Designing a minibinder against a DUF3293 domain-containing protein

A glutamate on a target helix, with a leucine and a second glutamate about a turn away, marks this binding site. The target is a DUF3293 domain-containing protein from an Acidimicrobiaceae bacterium, possibly one domain of it, and the binder has 64 residues. Every structure and every conclusion about binding here comes from computational prediction, not measurement.

Target sequence: MREITEELWEEYLTARLDVLLPQGDRVELRDCGTEYFGARSAVVLTAWNPMGEEVDLEENERKNAELAMDLAALSVDFLPCIGSSADTSYREAGFIAFDLDEELAIGLLRKYRQLGYYFALGRTIECRLSDSDEKREVKEISTR

Starting binder: MKELKSSDFGYSPEELRKKLEKLFEEAKKSGDREIKIQLVKYATQYYNITGNPEFLRKAYEFIQ

Co-folded model of the target and the binder:
């Protein structure tokens, strides 16, 4: 069983979450919350680096494309969402999926062996672990 | 892990554009799952390298 370190939590809680809009613009989820998207609930997830372990790039890209196909098959609305570290040294392609049923989301996380995901509703964003009750709130970017 | 670049994938933006144009034509004809997977994969690479979301947006619309 892999334990989540405080360093890994810090990486998750400070990540930038850029949503790519259909028009080509970007919005940062910590800036806008889900209100920009009609106040729907949202799940941010990826198929990259299952269990937090680095795998080769081809496998990451293929698994993430398979996740996109799974989301499409579920007929949920979704957009590309790029997670990146605060210092921009790490980027991870993923998706934001709207009104995705929690049981379906957990099923996808298990299929792709993902440690955690983000749940967003209104201005609240939580980083949640897939195999435990652990969760921590991601702080908003300053409104100043 | 470092920011993704064209050298990490082995294709230039121009090569990716040609691949994507061909894949979109094939996807219109067959709808094959493997073609769709390749489409999303290369569209993502193109976006990561160029910052241009054109092909990624089209790929997502196509598979939805």
């Amino acid at each position: 069983m892999r334990e989540i370190t405080e360093e890994l939590w810090e990486e998750y809680l400070t990540a930038r979450l850029d949503v790519l809009l259909p028009q080509g613009d970007r919005v940062e989820l910590r800036d806008c919350g889900t209100e920009y998207f009609g106040a729907r609930s949202a799940v941010v997830l990826t198929a990259w680096n299952p269990m937090g372990e680095e795998v080769d790039l081809e496998e990451n890209e293929r698994k993430n494309a398979e996740l996109a196909m799974d989301l499409a098959a579920l007929s949920v609305d979704f957009l590309p969402c790029i997670g990146s570290s605060a210092d921009t040294s790490y980027r991870e392609a993923g998706f934001i999926a709207f009104d995705l049923d929690e049981e379906l989301a957990i099923g996808l996380l298990r299929k792709y062996r993902q440690l955690g995901y983000y749940f967003a509703l209104g201005r609240t964003i939580e980083c949640r672990l897939s195999d435990s009750d652990e969760k921590r709130e991601v702080k908003e970017i300053s409104t100043r | 892990m470092k920011e993704l670049k064209s050298s990490d994938f082995g294709y230039s933006p121009e090569e990716l554009r040609k691949k994507l144009e061909k894949l979109f034509e094939e996807a219109k004809k067959s709808g094959d799952r493997e073609i769709k997977i390749q489409l999303v994969k290369y569209a993502t690479q193109y976006y990561n390298i160029t910052g241009n979301p054109e092909f990624l947006r089209k790929a997502y619309e196509f598979i939805q």

That glutamate is Glu61, and its neighbors are Leu57 and Glu58. The binder's N-terminal loop and second helix lie against this part of the target, while its third helix reaches the strands carrying Leu20 and Phe78. Each design makes one mutation in the template, the best design so far, and is compared with it.

Glu3Gln removes the charge from a binder loop residue that forms a salt bridge with target Arg91. The design comes out level in the prediction. Gln3 makes no steady contact, so the bridge seems to contribute little.

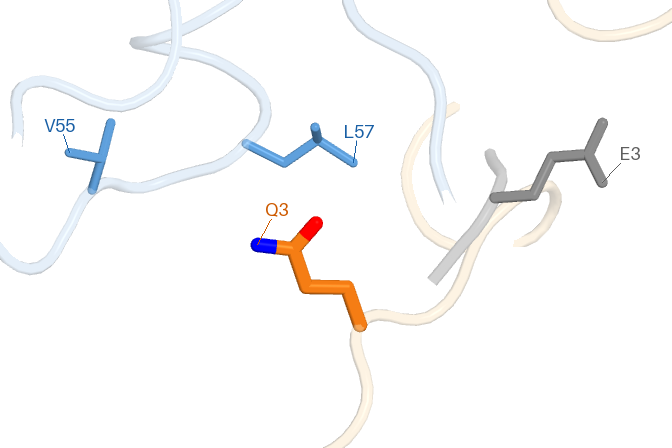
Glu3Gln near target Val55 and Leu57, with the old binder overlaid on the new pose, the old side chain gray, the new one orange and target residues blue. These views use one predicted model apiece and draw its polar contacts as dashes; the discussion ignores those that don't recur across predictions.

Glu3Arg reverses the charge of the same partner of Arg91. Predicted binding is again about the same. Arg3 has no lasting contact, and perhaps the loop lets it avoid the like charge. The starting design remains the template.

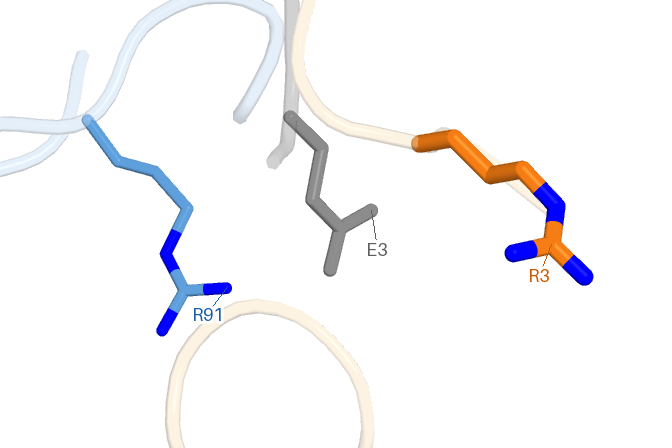
Glu3Arg with target Arg91.

Lys41Asn shortens a residue in the binder's second helix that pairs with target Glu58 and rests against Glu61. This design is predicted to bind more weakly and is dropped. It has no reliable pose, so any explanation is tentative, but a short, polar side chain may be a poor substitute for lysine's long hydrocarbon stem.

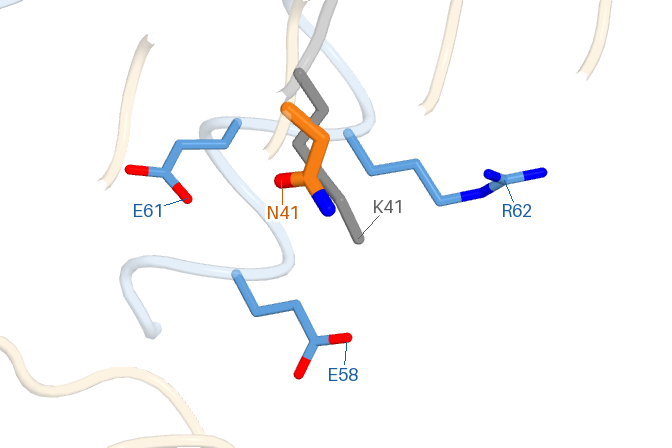
Lys41Asn with target Glu58, Glu61 and Arg62.

Met1Ser trims the binder's first residue, which lies against target Trp48 and Tyr90. The prediction hardly changes, and the template stays. Ser1 keeps only the Tyr90 contact, suggesting that the one with Trp48 is dispensable.

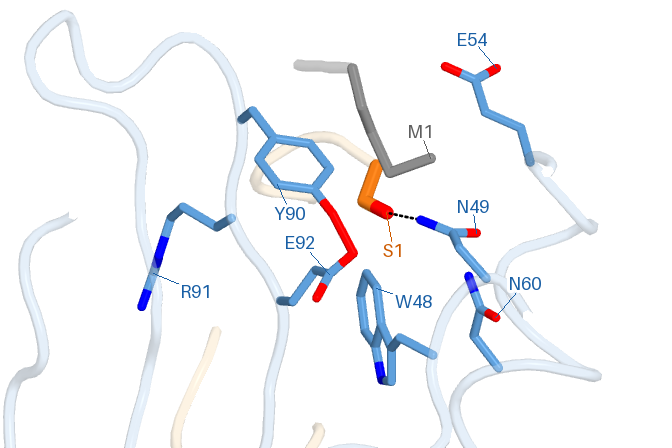
Met1Ser among target residues including Trp48, Tyr90 and Arg91.

Phe9Tyr adds a hydroxyl to a binder loop ring that sits against target Leu57 and Glu61. It comes out far ahead in the prediction and becomes the template. Tyr9 keeps both contacts and adds a hydrogen bond to Glu61, which probably helps fix the loop in place. Shifts elsewhere may also count, including a new salt bridge from binder Arg33 to target Asp70.

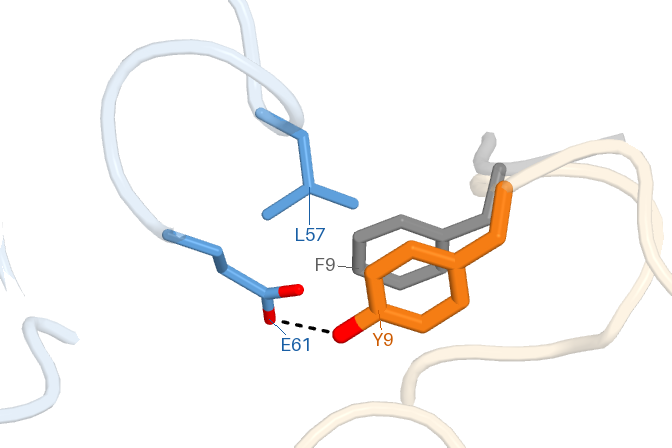
Phe9Tyr with target Leu57 and Glu61.

Asn48Asp puts a charge on a second-helix residue that, in this template, hydrogen bonds to target Glu61. The design falls behind in the prediction. Asp48 gains a salt bridge with Arg91 but sits close to Glu61, and replacing a hydrogen bond with repulsion likely outweighs that gain.

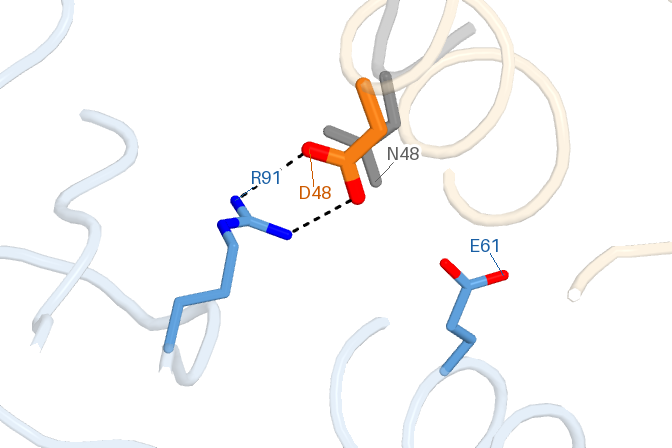
Asn48Asp with target Glu61 and Arg91.

Ser6Lys lengthens a binder loop residue that has no steady contact with the target. Binding is predicted to be much weaker. Lys6 makes no steady contact either, so its own interactions do not explain the result. Binder Leu4 loses target Leu57 and Gln45 loses its hydrogen bond to Glu58, which may mean the loop has changed shape.

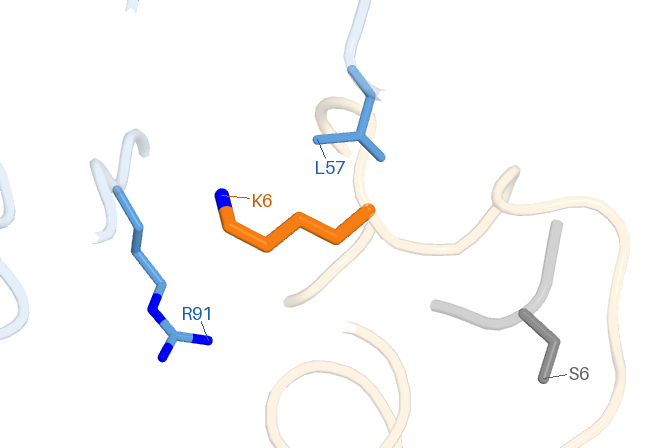
Ser6Lys near target Leu57 and Arg91, with the old binder overlaid on the new pose.

Leu4Asp places an acid where the binder's leucine now meets target Leu57. It comes out behind in the prediction. Asp4 settles on no target residue, plausibly because a carboxylate prefers water to a hydrophobic neighbor.

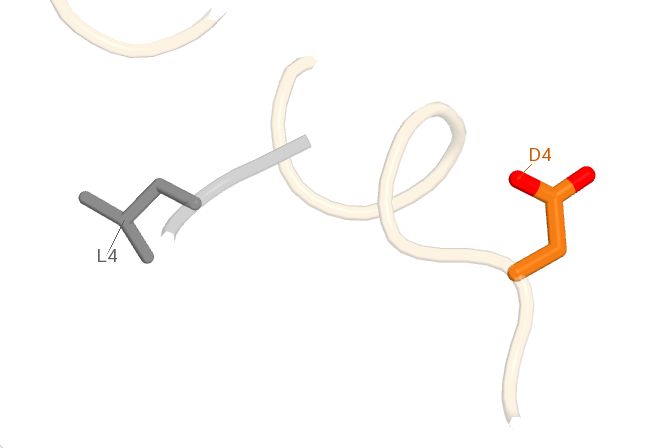
Leu4Asp, with the old binder overlaid on the new pose and no target residue near enough to draw.

Tyr47Ile replaces a ring in the binder's second helix that covers target Leu20 and hydrogen bonds to Arg26. The design is predicted to bind more weakly. Ile47 only grazes Leu20 and cannot make the hydrogen bond, so the loss could reflect shorter reach, the missing hydroxyl or both.

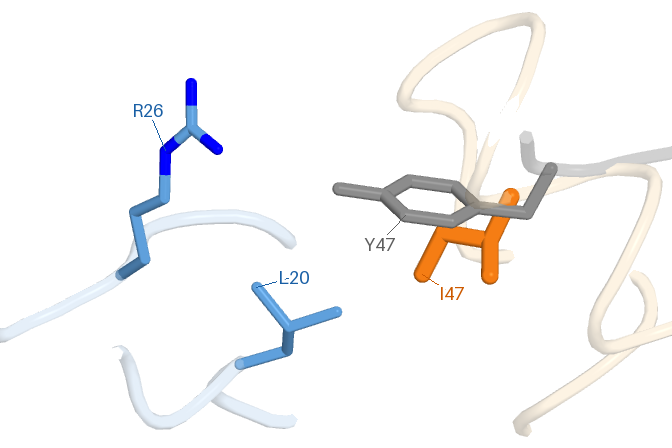
Tyr47Ile with target Leu20 and Arg26.

Tyr9Leu exchanges the ring that contacts target Leu57 and bonds to Glu61 for an aliphatic side chain. The prediction puts it far behind, and Tyr9 stays. Leu9 holds no steady contact, and binder Leu4 also slips off Leu57. Since phenylalanine does reach Leu57 and Glu61, the ring appears to supply the fit and the hydroxyl an added anchor.

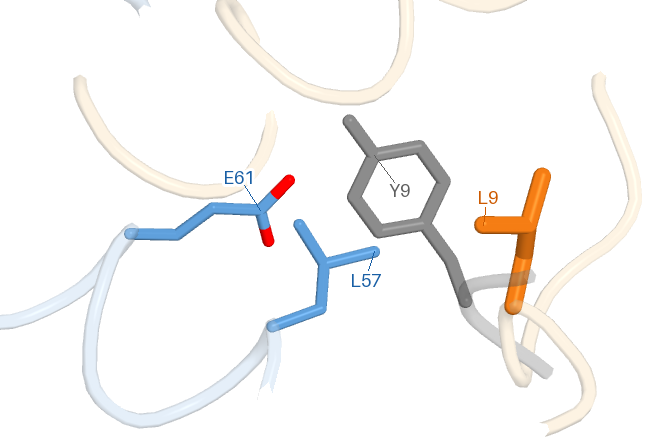
Tyr9Leu with target Leu57 and Glu61.

Gln64Arg changes the binder's C-terminal residue, which lies against target Phe78 and hydrogen bonds to its backbone. This design is predicted to bind more tightly and takes over as the template. Arg64 makes the same contacts, so they do not account for the gain. A positive charge near target Asp77 may help, though no steady salt bridge appears in this model.

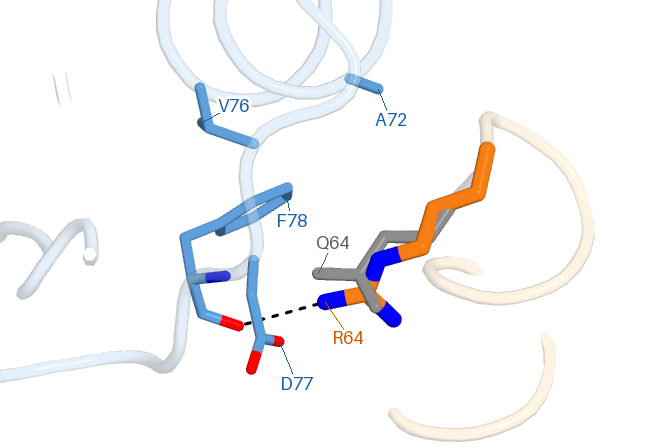
Gln64Arg with target Ala72, Val76, Asp77 and Phe78.

Gln45Glu turns a second-helix amide, here only brushing target Glu58, into an acid. It comes out far behind in the prediction. Glu45 presses against Glu61 and lies near Glu58, making repulsion the likely cause. A new salt bridge from binder Arg64 to target Asp77 does not offset it.

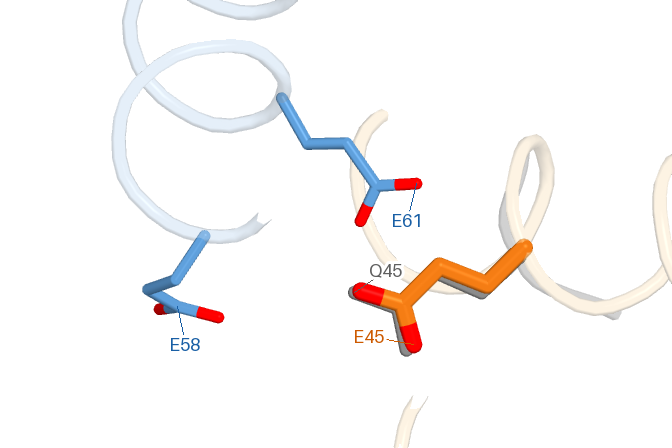
Gln45Glu with target Glu58 and Glu61.

Ile63Met alters a residue in the binder's third helix that nestles against target Ala68, Met69 and Ala72. The design is predicted to bind much more weakly, and its placement on the target is uncertain. With no contacts to trust, one can only suggest that this shallow patch suits compact, branched isoleucine better than a longer, flexible chain.

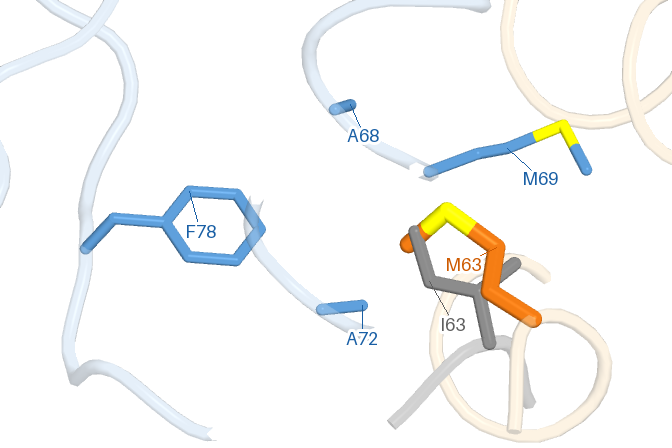
Ile63Met with target Ala68, Met69, Ala72 and Phe78.

Arg64Ser cuts back the residue that contacts target Phe78 and its backbone. The two designs are about even in the prediction, and Arg64 is kept. Ser64 loses Phe78 and makes only slight contact with Ala72. That serine does as well casts doubt on charge as the reason for arginine's earlier gain, which remains unexplained.

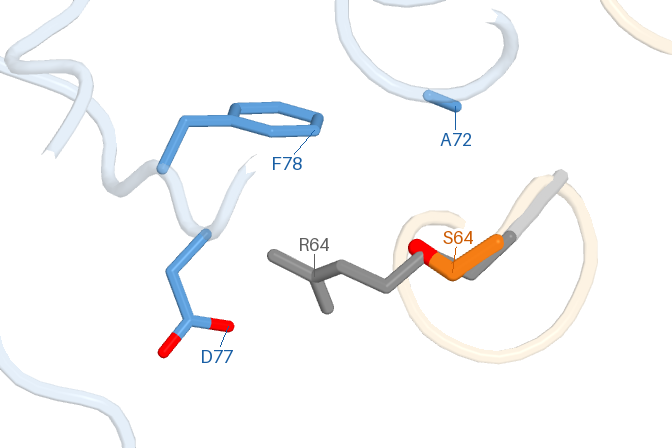
Arg64Ser with target Ala72, Asp77 and Phe78.

Arg57Phe puts an aromatic ring in the binder's third helix, where the arginine now scarcely reaches target Pro22. It comes out ahead in the prediction and becomes the template, carrying Tyr9 and Arg64 with it. Phe57 fits against Leu20, Leu21, Pro22, Leu79 and Pro80. The gain probably comes from burying a hydrophobic patch that the charged side chain left largely uncovered.

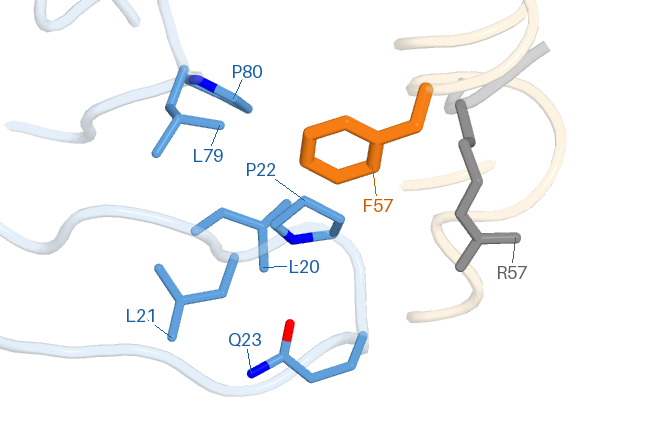
Arg57Phe with target Leu20, Leu21, Pro22, Gln23, Leu79 and Pro80.

Lys41Leu removes the charge from a binder residue that now lies along target Glu58, Glu61 and Arg62 and forms a salt bridge with Glu58. Predicted binding is essentially unchanged, and the template stands. Leu41 touches only Glu61, and binder Gln45 loses its hydrogen bonds. Set beside the asparagine result on an earlier template, this suggests that nonpolar bulk matters more here than the salt bridge.

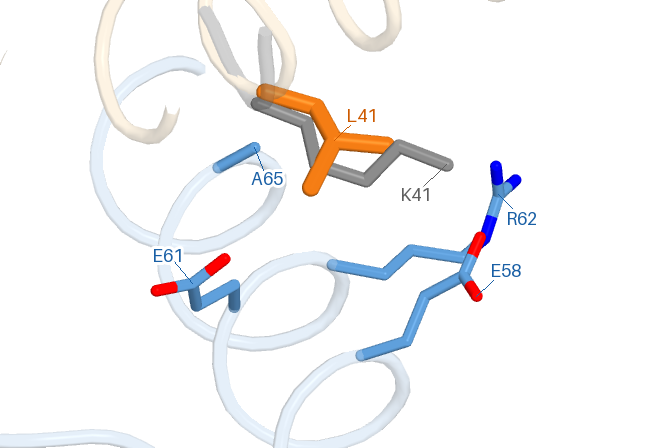
Lys41Leu with target Glu58, Glu61, Arg62 and Ala65.

Gln45Asn shortens the binder amide that, in this template, hydrogen bonds to target Glu58 and Glu61. The design trails in the prediction. Asn45 bonds only to Glu61, so reach may matter. That is not the whole explanation, because Lys41Leu loses the bonds from this position at no evident cost.

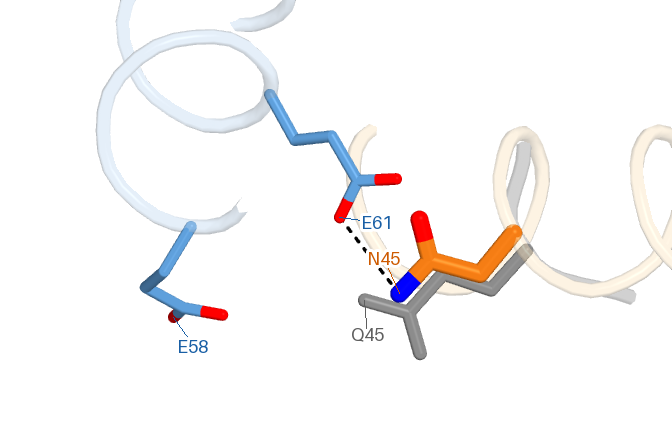
Gln45Asn with target Glu58 and Glu61.

Lys5Thr changes a binder loop residue with no lasting target contact. It comes out even in the prediction and is not adopted. Thr5 also stays clear of the target, consistent with a position that faces solvent.

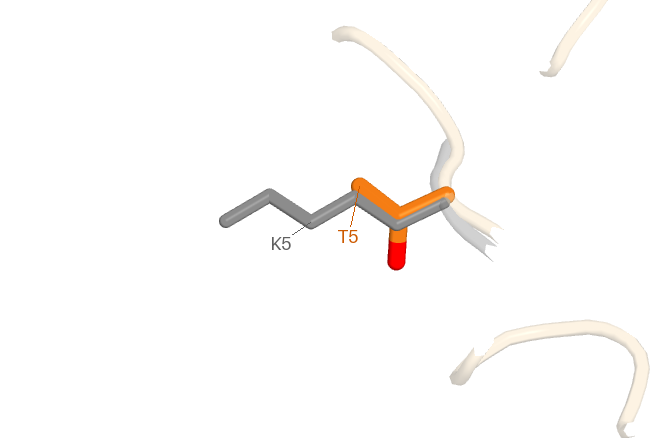
Lys5Thr, with no target residue near enough to draw.

Phe57Ala removes the binder ring that covers target Leu20, Leu21, Pro22, Leu79 and Pro80. The design is predicted to bind more weakly, so Phe57 stays. Ala57 makes no steady contact, supporting the inference that filling this patch is what gives phenylalanine its advantage over arginine.

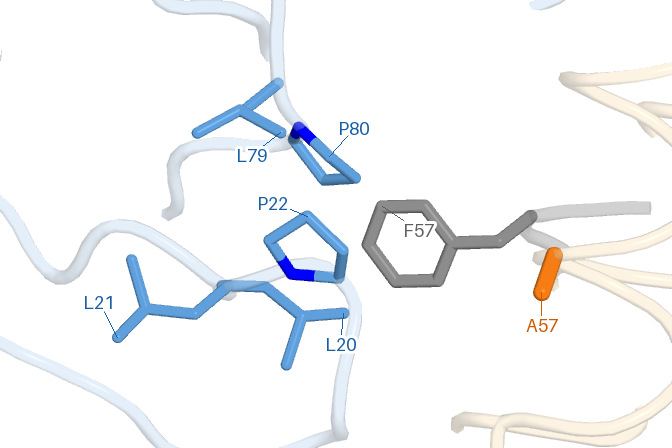
Phe57Ala with target Leu20, Leu21, Pro22, Leu79 and Pro80.

The best design overall combines Phe9Tyr, Arg57Phe and Gln64Arg. It comes out far ahead of the starting binder in the prediction, with a confidently modelled interface in which Arg64 does pair with target Asp77.

Final binder: MKELKSSDYGYSPEELRKKLEKLFEEAKKSGDREIKIQLVKYATQYYNITGNPEFLFKAYEFIR

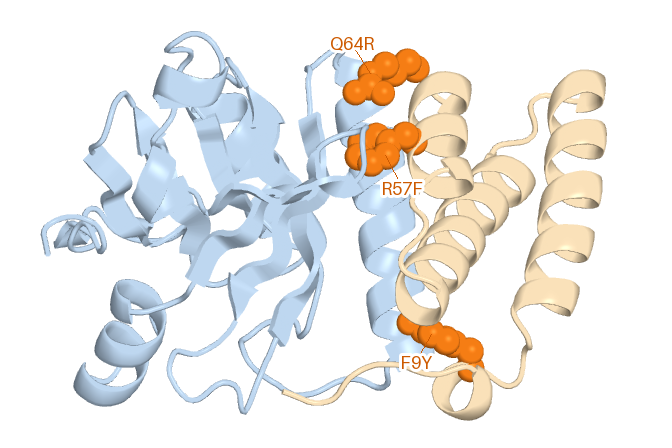
The final complex, with the target pale blue, the binder pale orange and the side chains that differ from the start as orange spheres.

Around target Glu58 and Glu61, the predictions favor neutral hydrogen bond donors on the binder: tyrosine at position 9, glutamine at 45 and asparagine at 48. Acids at 45 or 48 are best avoided, as is shortening Gln45. Position 41 accepts lysine or leucine, both with substantial hydrocarbon, but fares worse with asparagine.

On the nonpolar surfaces, the predictions favor side chains of the right reach and shape. These are phenylalanine at binder position 57 for the patch around target Pro22 and Pro80, tyrosine at 47 for Leu20 and Arg26, isoleucine over methionine at 63 for Ala68, Met69 and Ala72, and leucine over aspartate at 4 beside Leu57. Binder Ile37, Val40 and Tyr60 also line the modelled interface but are untested. Positions 1, 3 and 5 tolerate the changes tried, and 64 does about as well with serine as with arginine. Lysine at position 6 is strongly disfavored, even though that position makes no steady contact with the target.